Stepwise mutation of a minibinder against carbon monoxide dehydrogenase

The starting design was a 77-residue minibinder with three helices, modelled against a carbon monoxide dehydrogenase sequence from Actinomycetota that may represent a single domain. All structures and outcomes described here were computed, and none was measured in an assay.

Target sequence: MAGHTVTVKREVLAEPIVVWNTVTDVDHADKILTAVEKVERVDGVGFDVGTRWRETRRVMGRSETEEMWVVEAEAPRRAVIAAESNGTVYRTVMDFKPSSLGTTLVFSFTAETAGAGAGQKLMFAVLGKAGVKAAKASLEADLADIAKAIERRSRR

Starting binder sequence: PLKLKEKLRKMLNRMKKKYPDDKKVQSTAEFPLDFVNLFFDDDDDDDDEFADADFDGVTVDDLDMMKSVVLAFFFNR

Backbone model:
């Protein structure tokens, strides 16, 4: 079973718990993340296993909505978020590693696809260089927004 | 021989031509086409694993799956 993983890291000048609180603030994601237009909580409070929300993002000029939920939450070290589209589940692993300057925030996105013949070949093409470029750009933009939100809070 | 980006564009346009009155097919192909145009390099011809690919067997269900995979790149937090 083949999965494709994209990993992005960023150093954030705050302790893991501060970074955790910013990253997992579902209700204010539209104020923290520039790509997020709207967030709507579906189930749960806070950020615990089973917490579920709908997130609307601008993607290639279109507003797209996905339902997302928490699979794992080990504050302040590790979280796993999932989304489902057309019956396929996608996961992002978030690790909050202590570092000498604060936190090394590591996001790892994994997609699993199935198919046969030409369809499988198509998915391999999508998950290759182009998919890595797209996923990395999206993750890096979100990480930059998170870092800016934390830095603004620190200077207050 | 066509480069990967051109092979994918050819396949997507062929799907649109095959089902010209099918609104579902037309809309299903547009998102993947935008992705191909934006994220595949025009001169990426060092990708040997796709040299023989022609994508002739790709179905509408495969395009739906492609859209889902591409969306997931942007919803990973």
């Amino acid at each position: 079973m083949a999965g494709h993983t994209v990993t992005v890291k960023r150093e954030v000048l705050a302790e893991p718990i501060v970074v955790w609180n910013t990253v997992t603030d579902v209700d204010h994601a539209d104020k923290i993340l520039t790509a997020v237009e709207k967030v709507e909580r579906v189930d749960g409070v806070g950020f615990d296993v089973g917490t579920r929300w709908r997130e609307t993002r601008r993607v290639m000029g279109r507003s797209e909505t996905e339902e997302m939920w928490v699979v794992e939450a080990e504050a302040p070290r590790r979280a796993v978020i999932a989304a489902e589209s057309n019956g396929t589940v996608y996961r992002t692993v978030m690790d909050f590693k202590p570092s000498s300057l604060g936190t090394t925030l590591v996001f790892s996105f994994t997609a699993e696809t199935a198919g046969a013949g030409a369809g499988q070949k198509l998915m391999f093409a999508v998950l290759g260089k182009a998919g890595v470029k797209a996923a990395k750009a999206s993750l890096e933009a979100d990480l930059a927004d998170i870092a800016k939100a934390i830095e603004r809070r620190s200077r207050r | 021989p066509l480069k990967l980006k051109e092979k994918l564009r050819k396949m997507l346009n062929r799907m649109k031509k095959k089902y010209p009155d099918d609104k579902k097919v037309q809309s299903t192909a547009e998102f993947p086409l935008d992705f191909v145009n934006l994220f595949f390099d025009d001169d990426d011809d060092d990708d040997d694993e796709f040299a023989d690919a022609d994508f002739d067997g790709v179905t509408v269900d495969d395009l739906d799956m492609m859209k889902s995979v591409v969306l997931a790149f942007f919803f990973n937090r």

The binder's third helix and tail lay between target strands and a helical stretch of the target. There, binder Phe73 met target Phe109, Val126 and Leu127, Phe75 lay across Glu55, Arg57 and Glu64, and Arg77 formed a salt bridge with Glu55. The second helix gathered around target Met60, while the first helix and a long loop covered target Leu122 and Ala125.

Each step mutated the best design so far, called the parent, and was compared with it. Mutated residues always belong to the binder, and their contact partners to the target.

Step 1. Met66Phe and Leu71Ile altered the third helix, where Met66 had rested against target Leu122 and Val126, and Leu71 against Glu64. The variant ranked lower and was dropped. Phe66 additionally reached Met123 and Ile71 reached Glu66, but binder Val69 lost target Leu127. A rigid ring or a β-branched side chain may have disturbed the seating of the helix.

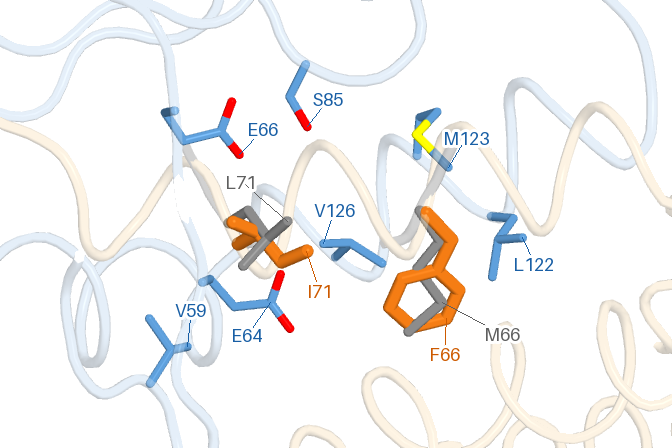
Met66Phe and Leu71Ile near target Glu64, Glu66, Leu122, Met123 and Val126, with old side chains in gray, new ones in orange and target residues in blue. The close-ups each come from a single predicted structure, whose polar contacts are dashed; some don't hold up in repeat predictions, and the text doesn't count them.

Step 2. Phe35Trp, Phe39Leu and Met65Gln came together. Both phenylalanines had touched target Met60 and Ala130, Phe39 also Lys133 and Ala134, and Met65 had met Met123. Predicted binding was much weaker. Trp35 exchanged Ala130 for Gly131, Leu39 retained only Ala130, and Gln65 left Met123 to hydrogen-bond with Asn86 and Thr88. The new polar bonds probably could not repay the lost nonpolar packing.

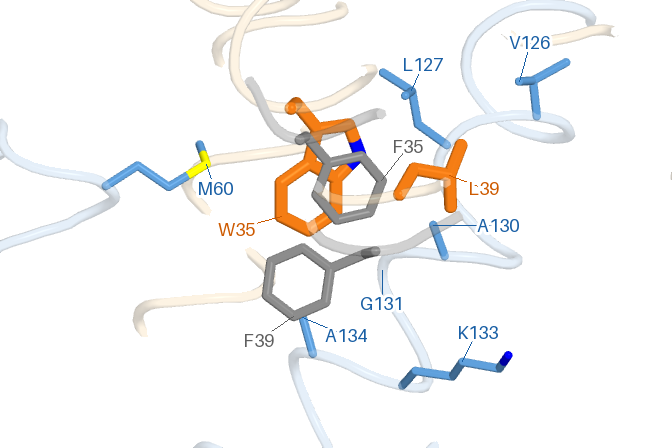
Phe35Trp and Phe39Leu with target Met60, Ala130, Gly131, Lys133 and Ala134.

Step 3. Glu30Lys changed a residue that grazed target Arg62, and Phe39Gln replaced the ring spanning Met60, Ala130, Lys133 and Ala134. This pair underperformed in silico. Lys30 placed a positive charge near Arg62, and Gln39 only brushed the two alanines. Either repulsion or poorer coverage of the target helix could account for the decline.

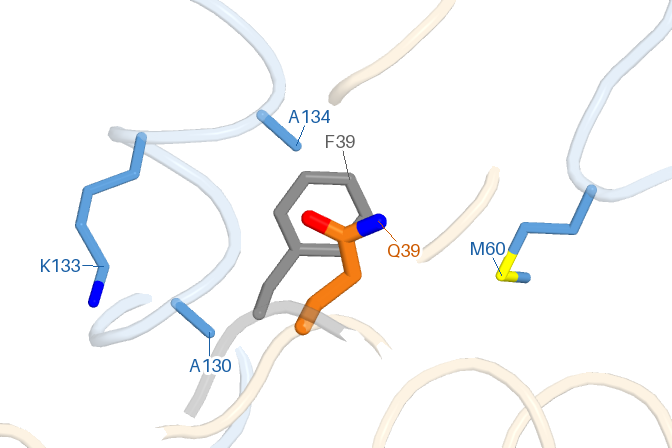
Phe39Gln with target Met60, Ala130, Lys133 and Ala134.

Step 4. The mutations were Leu4Asn, Val70Pro and Leu71Tyr. Leu4 had contacted target Ala125 and Leu71 Glu64, while Val70 lay at the fringe of Met60 and Val126. The design ranked far lower, and its placement was too uncertain for contacts to be assigned. Proline lacks the amide hydrogen needed within a helix, making it a plausible, though unisolated, cause.

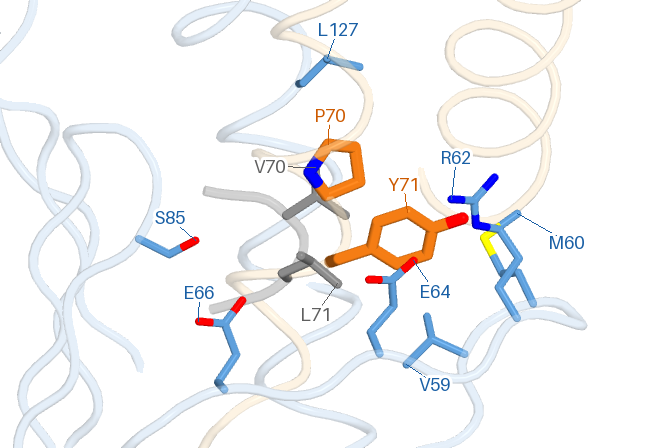
Leu71Tyr and Val70Pro with target Val59, Met60, Glu64 and Glu66.

Step 5. Asp41Glu, Asp46Glu and Asn76Ser all fell in loops. Asp41 had paired with target Lys133, and Asp46 had no stable partner. Asn76 had touched Phe109 and Leu139 and made a backbone hydrogen bond to Thr92. The modelled interface improved, and this variant became the parent. Glu41 and Ser76 preserved their predecessors' contacts, while Glu46 reached Lys129 and hydrogen-bonded to its backbone. Binder Phe74 also gained a backbone hydrogen bond to target Ser138. Longer acidic side chains may have reached the lysines more easily, and serine may have let the tail settle closer.

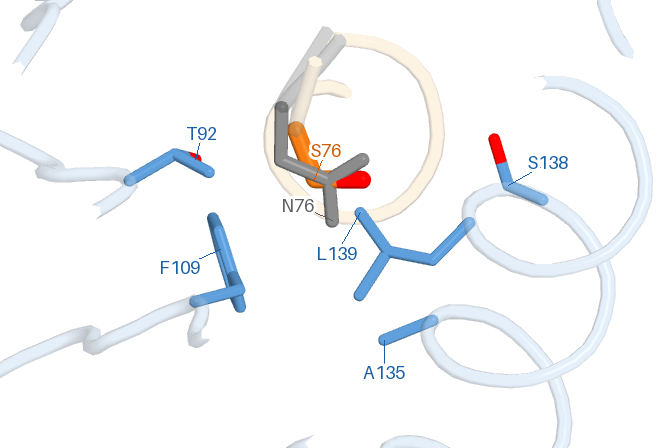
Asn76Ser with target Thr92, Phe109, Ser138 and Leu139.

Step 6. Glu30Asp, Asp64Lys and Lys67Arg replaced residues in marginal contact with target Arg62, Asn86 and Glu64, respectively. The result was predicted to bind more tightly, and all three mutations were carried forward. Asp30 remained marginal, Lys64 made a backbone hydrogen bond to Asn86, and Arg67 formed a salt bridge with Glu64. Added positive charge plausibly suited the acidic target strand, although no mutation was tested alone.

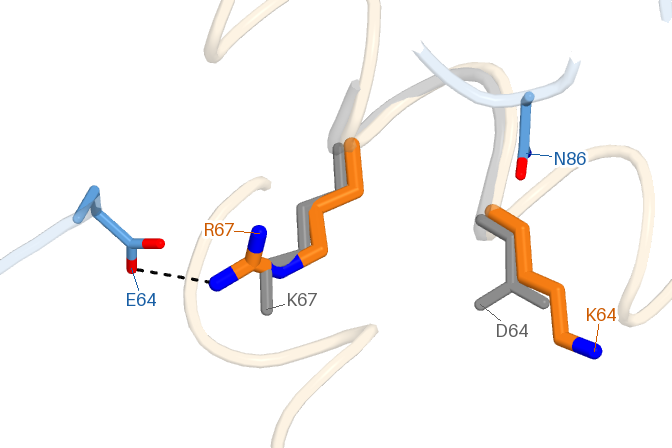
Lys67Arg and Asp64Lys with target Glu64 and Asn86.

Step 7. Asp30His was combined with Val70Leu and Leu71Met. Asp30 had skimmed target Arg62 and Val70 had skimmed Met60 and Val126, whereas Leu71 now lay against Glu64 and Glu66. The parent outperformed this variant by a wide margin in silico. Leu70 engaged Val126, and the other two positions kept their partners. Binder Phe39 and Phe74 lost target Ala130 and Ala134, respectively, suggesting some displacement, but the contacts did not explain so large a drop.

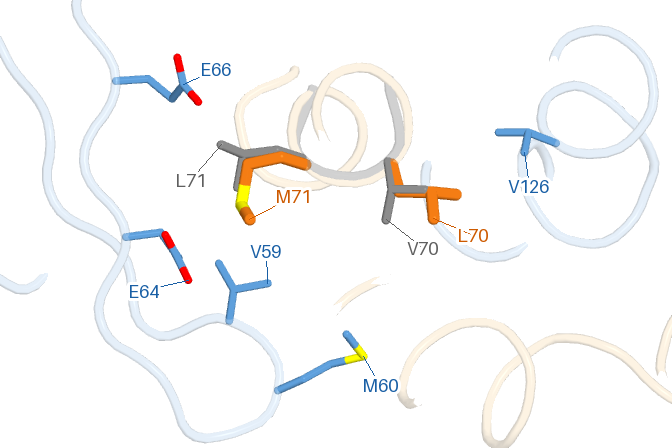
Leu71Met and Val70Leu with target Met60, Glu64, Glu66 and Val126.

Step 8. Glu41Val, Ser68Leu and Ser76Asp were introduced. Glu41 had paired with target Lys133, Ser68 had hydrogen-bonded to Ser85, and Ser76 had adjoined Thr92, Phe109 and Leu139. The modelled interface deteriorated sharply. Val41 gave up the salt bridge, and Leu68 traded its hydrogen bond for contact with Asn86. Asp76 gained a salt bridge to Arg57 and hydrogen bonds to Ser138 and Leu139, but sat near Asp142. The lost bonds, together with a charge in a partly nonpolar site, may have outweighed these gains.

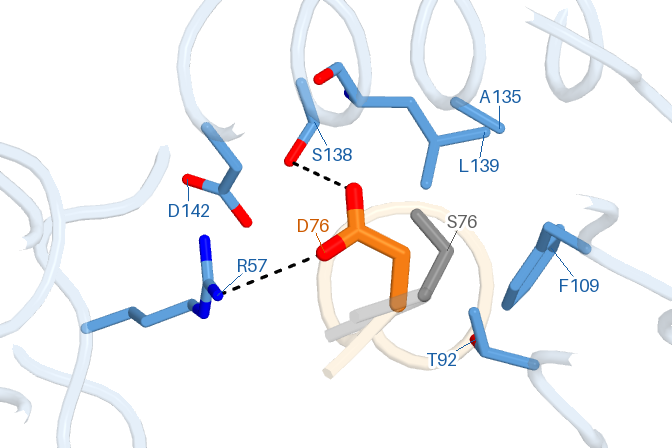
Ser76Asp with target Arg57, Thr92, Ser138, Leu139 and Asp142.

Step 9. This step made Asp30Leu, Glu46Asp and Arg77His. Asp30 had been peripheral to target Arg62, and Glu46 had formed a salt bridge with Lys129. Arg77 had paired with Glu55 and touched Met94, Phe107 and Asp142, despite the like charge of nearby Arg57. The variant ranked far below the parent. Leu30 stayed peripheral, Asp46 touched Lys129 without the bridge, and His77 lay against Trp53, Glu55 and Ile81. Shortening the two charged residues had removed both salt bridges, a likely cost.

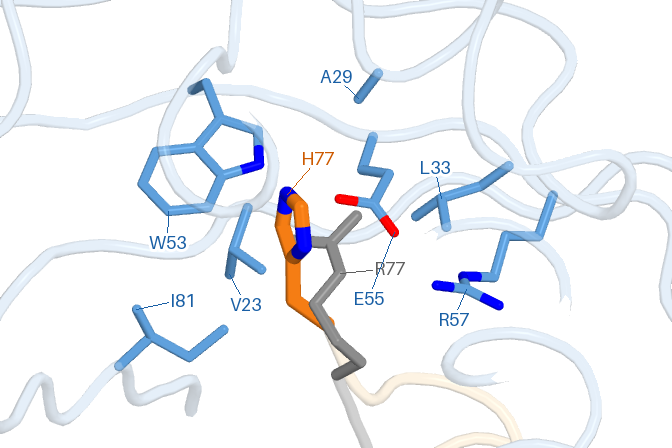
Arg77His with target Trp53, Glu55, Arg57 and Ile81.

Step 10. Phe31Tyr and Phe75Arg replaced two rings on the target strands. Phe31 had covered Val59, Met60, Arg62 and Glu64, and Phe75 had covered Glu55, Arg57 and Glu64 through Glu66. Binding was predicted to be much weaker. Tyr31 hydrogen-bonded to Glu64 but left Val59 and Met60, while Arg75 turned toward Tyr90 and Phe109 and paired with Glu66. Even this charged surface seemed to favor broad aromatic packing over added polar bonds.

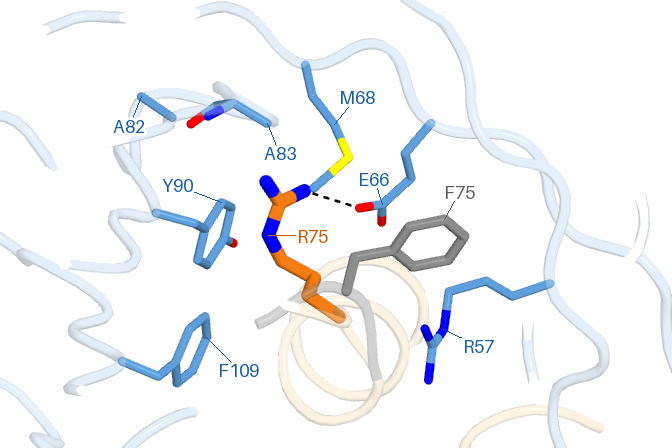
Phe75Arg with target Arg57, Glu66, Tyr90 and Phe109.

Step 11. Leu8Glu, Asp34His and Ala72Ile were applied. Leu8 had brushed target Leu122, Asp34 had touched Met60 and paired with Arg62, and Ala72 had faced Tyr90. The ranking fell steeply, and the model offered no reliable placement. Crowding at position 72, loss of the acid at 34 and a new charge near Leu122 were all possible causes.

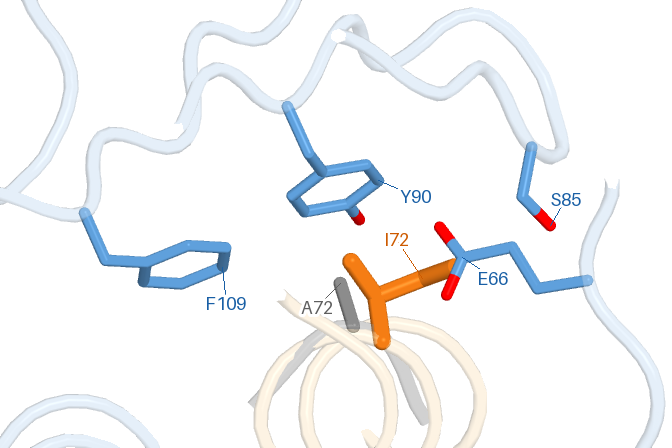
Ala72Ile with target Glu66, Ser85, Tyr90 and Phe109.

Step 12. Phe35Leu, Glu46Ser and Phe73Ile each reduced a side chain. Phe35 had met target Met60 and Ala130, and Glu46 had paired with Lys129. Phe73 had sat among Phe109, Val126, Leu127, Gly131, Ala134 and Ala135. The combination underperformed markedly in silico. Leu35 kept its partners, but Ser46 scarcely reached Lys129 and Ile73 lost Val126 and Leu127. An underfilled pocket and the missing salt bridge probably contributed.

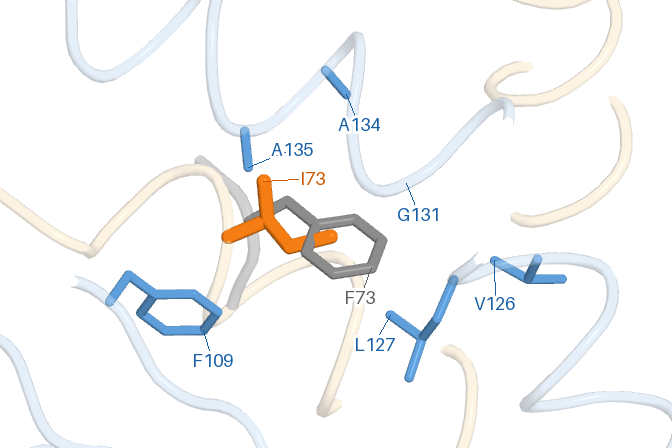
Phe73Ile with target Phe109, Val126, Leu127, Gly131, Ala134 and Ala135.

Step 13. Phe40Arg, Glu46Gln and Arg77Glu changed residues that had touched target Ala130, paired with Lys129 and paired with Glu55, respectively. This design ranked far lower, with no dependable binding geometry. In the parent's arrangement, Glu77 would have faced the acidic Glu55 and Asp142, and Gln46 could not have formed a salt bridge, so charge mismatch was a reasonable inference.

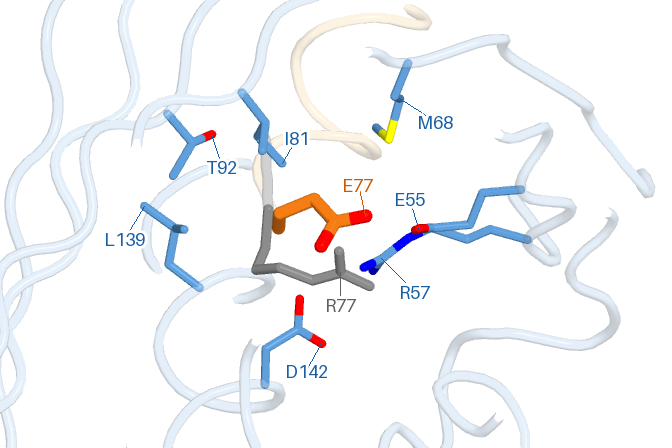
Arg77Glu with target Glu55, Arg57 and Asp142.

Step 14. Glu41Gln neutralized the partner of target Lys133. Phe74Trp enlarged a residue that had touched Val59 and Ala134 and made backbone hydrogen bonds to Arg57 and Ser138. A large deterioration of the modelled interface followed. Gln41 had no lasting contact, whereas Trp74 kept everything and added Met60. Binder Phe39 lost target Ala130 and Lys133, so the larger ring may have displaced it, alongside any cost of the lost charge.

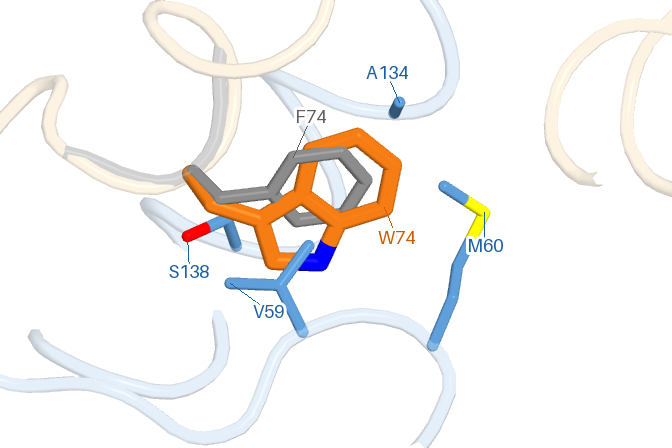
Phe74Trp with target Val59, Met60, Ala134 and Ser138.

Step 15. Asp34Tyr, Asp62Ser and Leu71Asn were made together. Asp34 had engaged target Met60 and Arg62, Asp62 had touched Gly119, and Leu71 had lain over Glu64 and Glu66. The variant was predicted to bind much more weakly. Tyr34 only grazed Met60, Ser62 only grazed Gln120, and Asn71 hydrogen-bonded to Glu64 but lost Glu66. That bond was probably poor compensation for the salt bridge and packing surrendered.

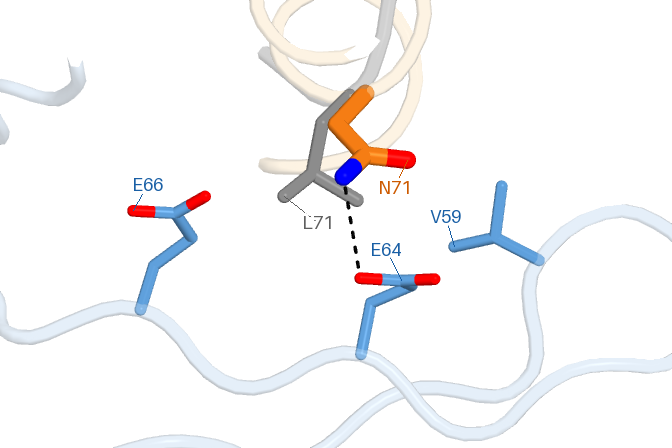
Leu71Asn with target Val59, Glu64 and Glu66.

Step 16. Val70Gln, Phe73Tyr and Arg77Leu altered, in order, a slight contact with target Met60 and Val126, the ring beside Phe109, and the partner of Glu55. In silico, the result greatly underperformed the parent. Gln70 touched Val126, Tyr73 lost Val126 and Ala134, and Leu77 lay among Leu33, Met94 and Phe107 without a salt bridge. The pocket may have tolerated a hydroxyl poorly, and nonpolar contact alone may have been insufficient at position 77.

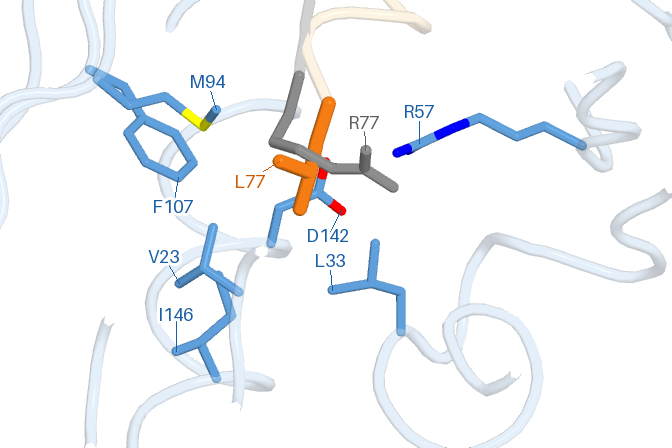
Arg77Leu with target Leu33, Arg57, Met94, Phe107 and Asp142.

Step 17. Asp34Asn, Met66Gln and Phe73Gln placed amides where the parent had engaged target Met60 and Arg62, Leu122 and Val126, and the pocket at Phe109, respectively. The design ranked much lower. Asn34 lost its contacts, while Gln66 kept both partners. Gln73 hydrogen-bonded to target His4 but retained only Phe109 and Ala135 of the pocket. Polar groups likely matched these nonpolar surfaces poorly.

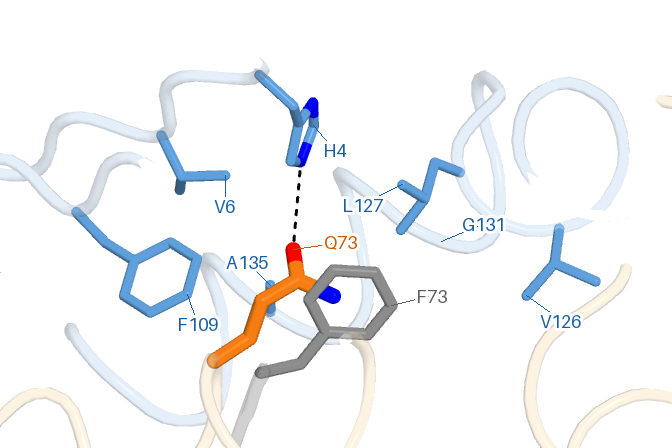
Phe73Gln with target His4, Phe109, Val126, Leu127 and Ala135.

Step 18. Pro32Asn, in the second helix, and Asp54Ser, in the long loop, changed residues with no persistent target contact. The variant outperformed the parent in silico and was kept. Asn32 still touched no target residue steadily, and Ser54 just brushed Ala118. Binder Phe40 gained target Ala125, while Phe31 lost target Glu64 and Glu41 lost its salt bridge. These contacts did not explain the gain, although removing a proline may have steadied the helix.

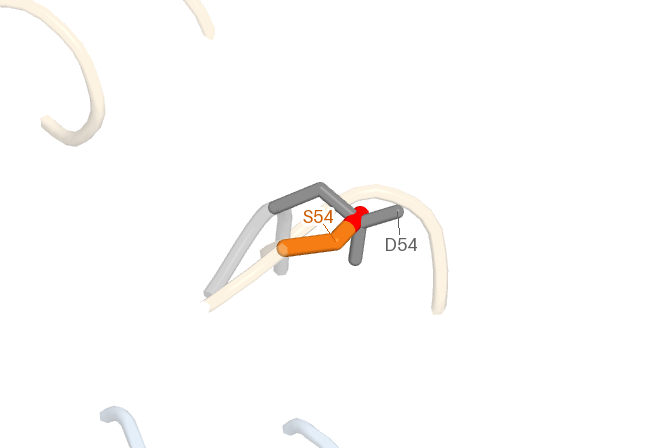
Close-up of Asp54Ser, with no target residue near enough to be drawn.

The design from step 18 was the best overall. It ranked far above the start, had a confidently predicted interface, and carried Glu30Asp, Pro32Asn, Asp41Glu, Asp46Glu, Asp54Ser, Asp64Lys, Lys67Arg and Asn76Ser.

Final binder sequence: PLKLKEKLRKMLNRMKKKYPDDKKVQSTADFNLDFVNLFFEDDDDEDDEFADASFDGVTVDDLKMMRSVVLAFFFSR

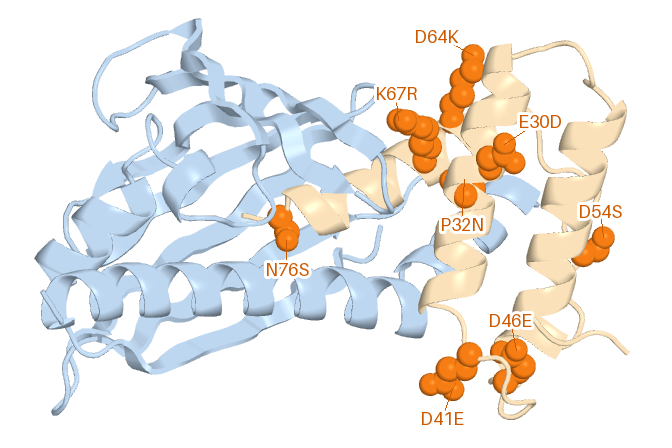
The whole final complex, with the target in pale blue, the binder in pale orange and side chains that differ from the start as orange spheres.

Because every step combined mutations, preferences at individual positions remained inferences. The predictions favored phenylalanine at binder position 73, in the pocket formed by target Phe109, Val126 and Leu127, and at 74 and 75 against the target strands. They also favored phenylalanines at 31, 35 and 39, spanning target Met60 and Ala130, and nonpolar residues at 65 and 66 against target Met123 and Leu122. Leucine suited position 71, and small residues suited 68, 72 and 76.

Around this core, the predictions favored binder Arg77 opposite target Glu55, Arg67 opposite Glu64, and Asp34 opposite Arg62. Glutamates at binder positions 41 and 46 accompanied an improvement, but their salt bridges were absent from the final model. The changes to avoid, by these predictions, were resizing the central rings or making them polar, removing the charges at 34 and 77, placing proline in the third helix, and trading nonpolar packing for extra hydrogen bonds.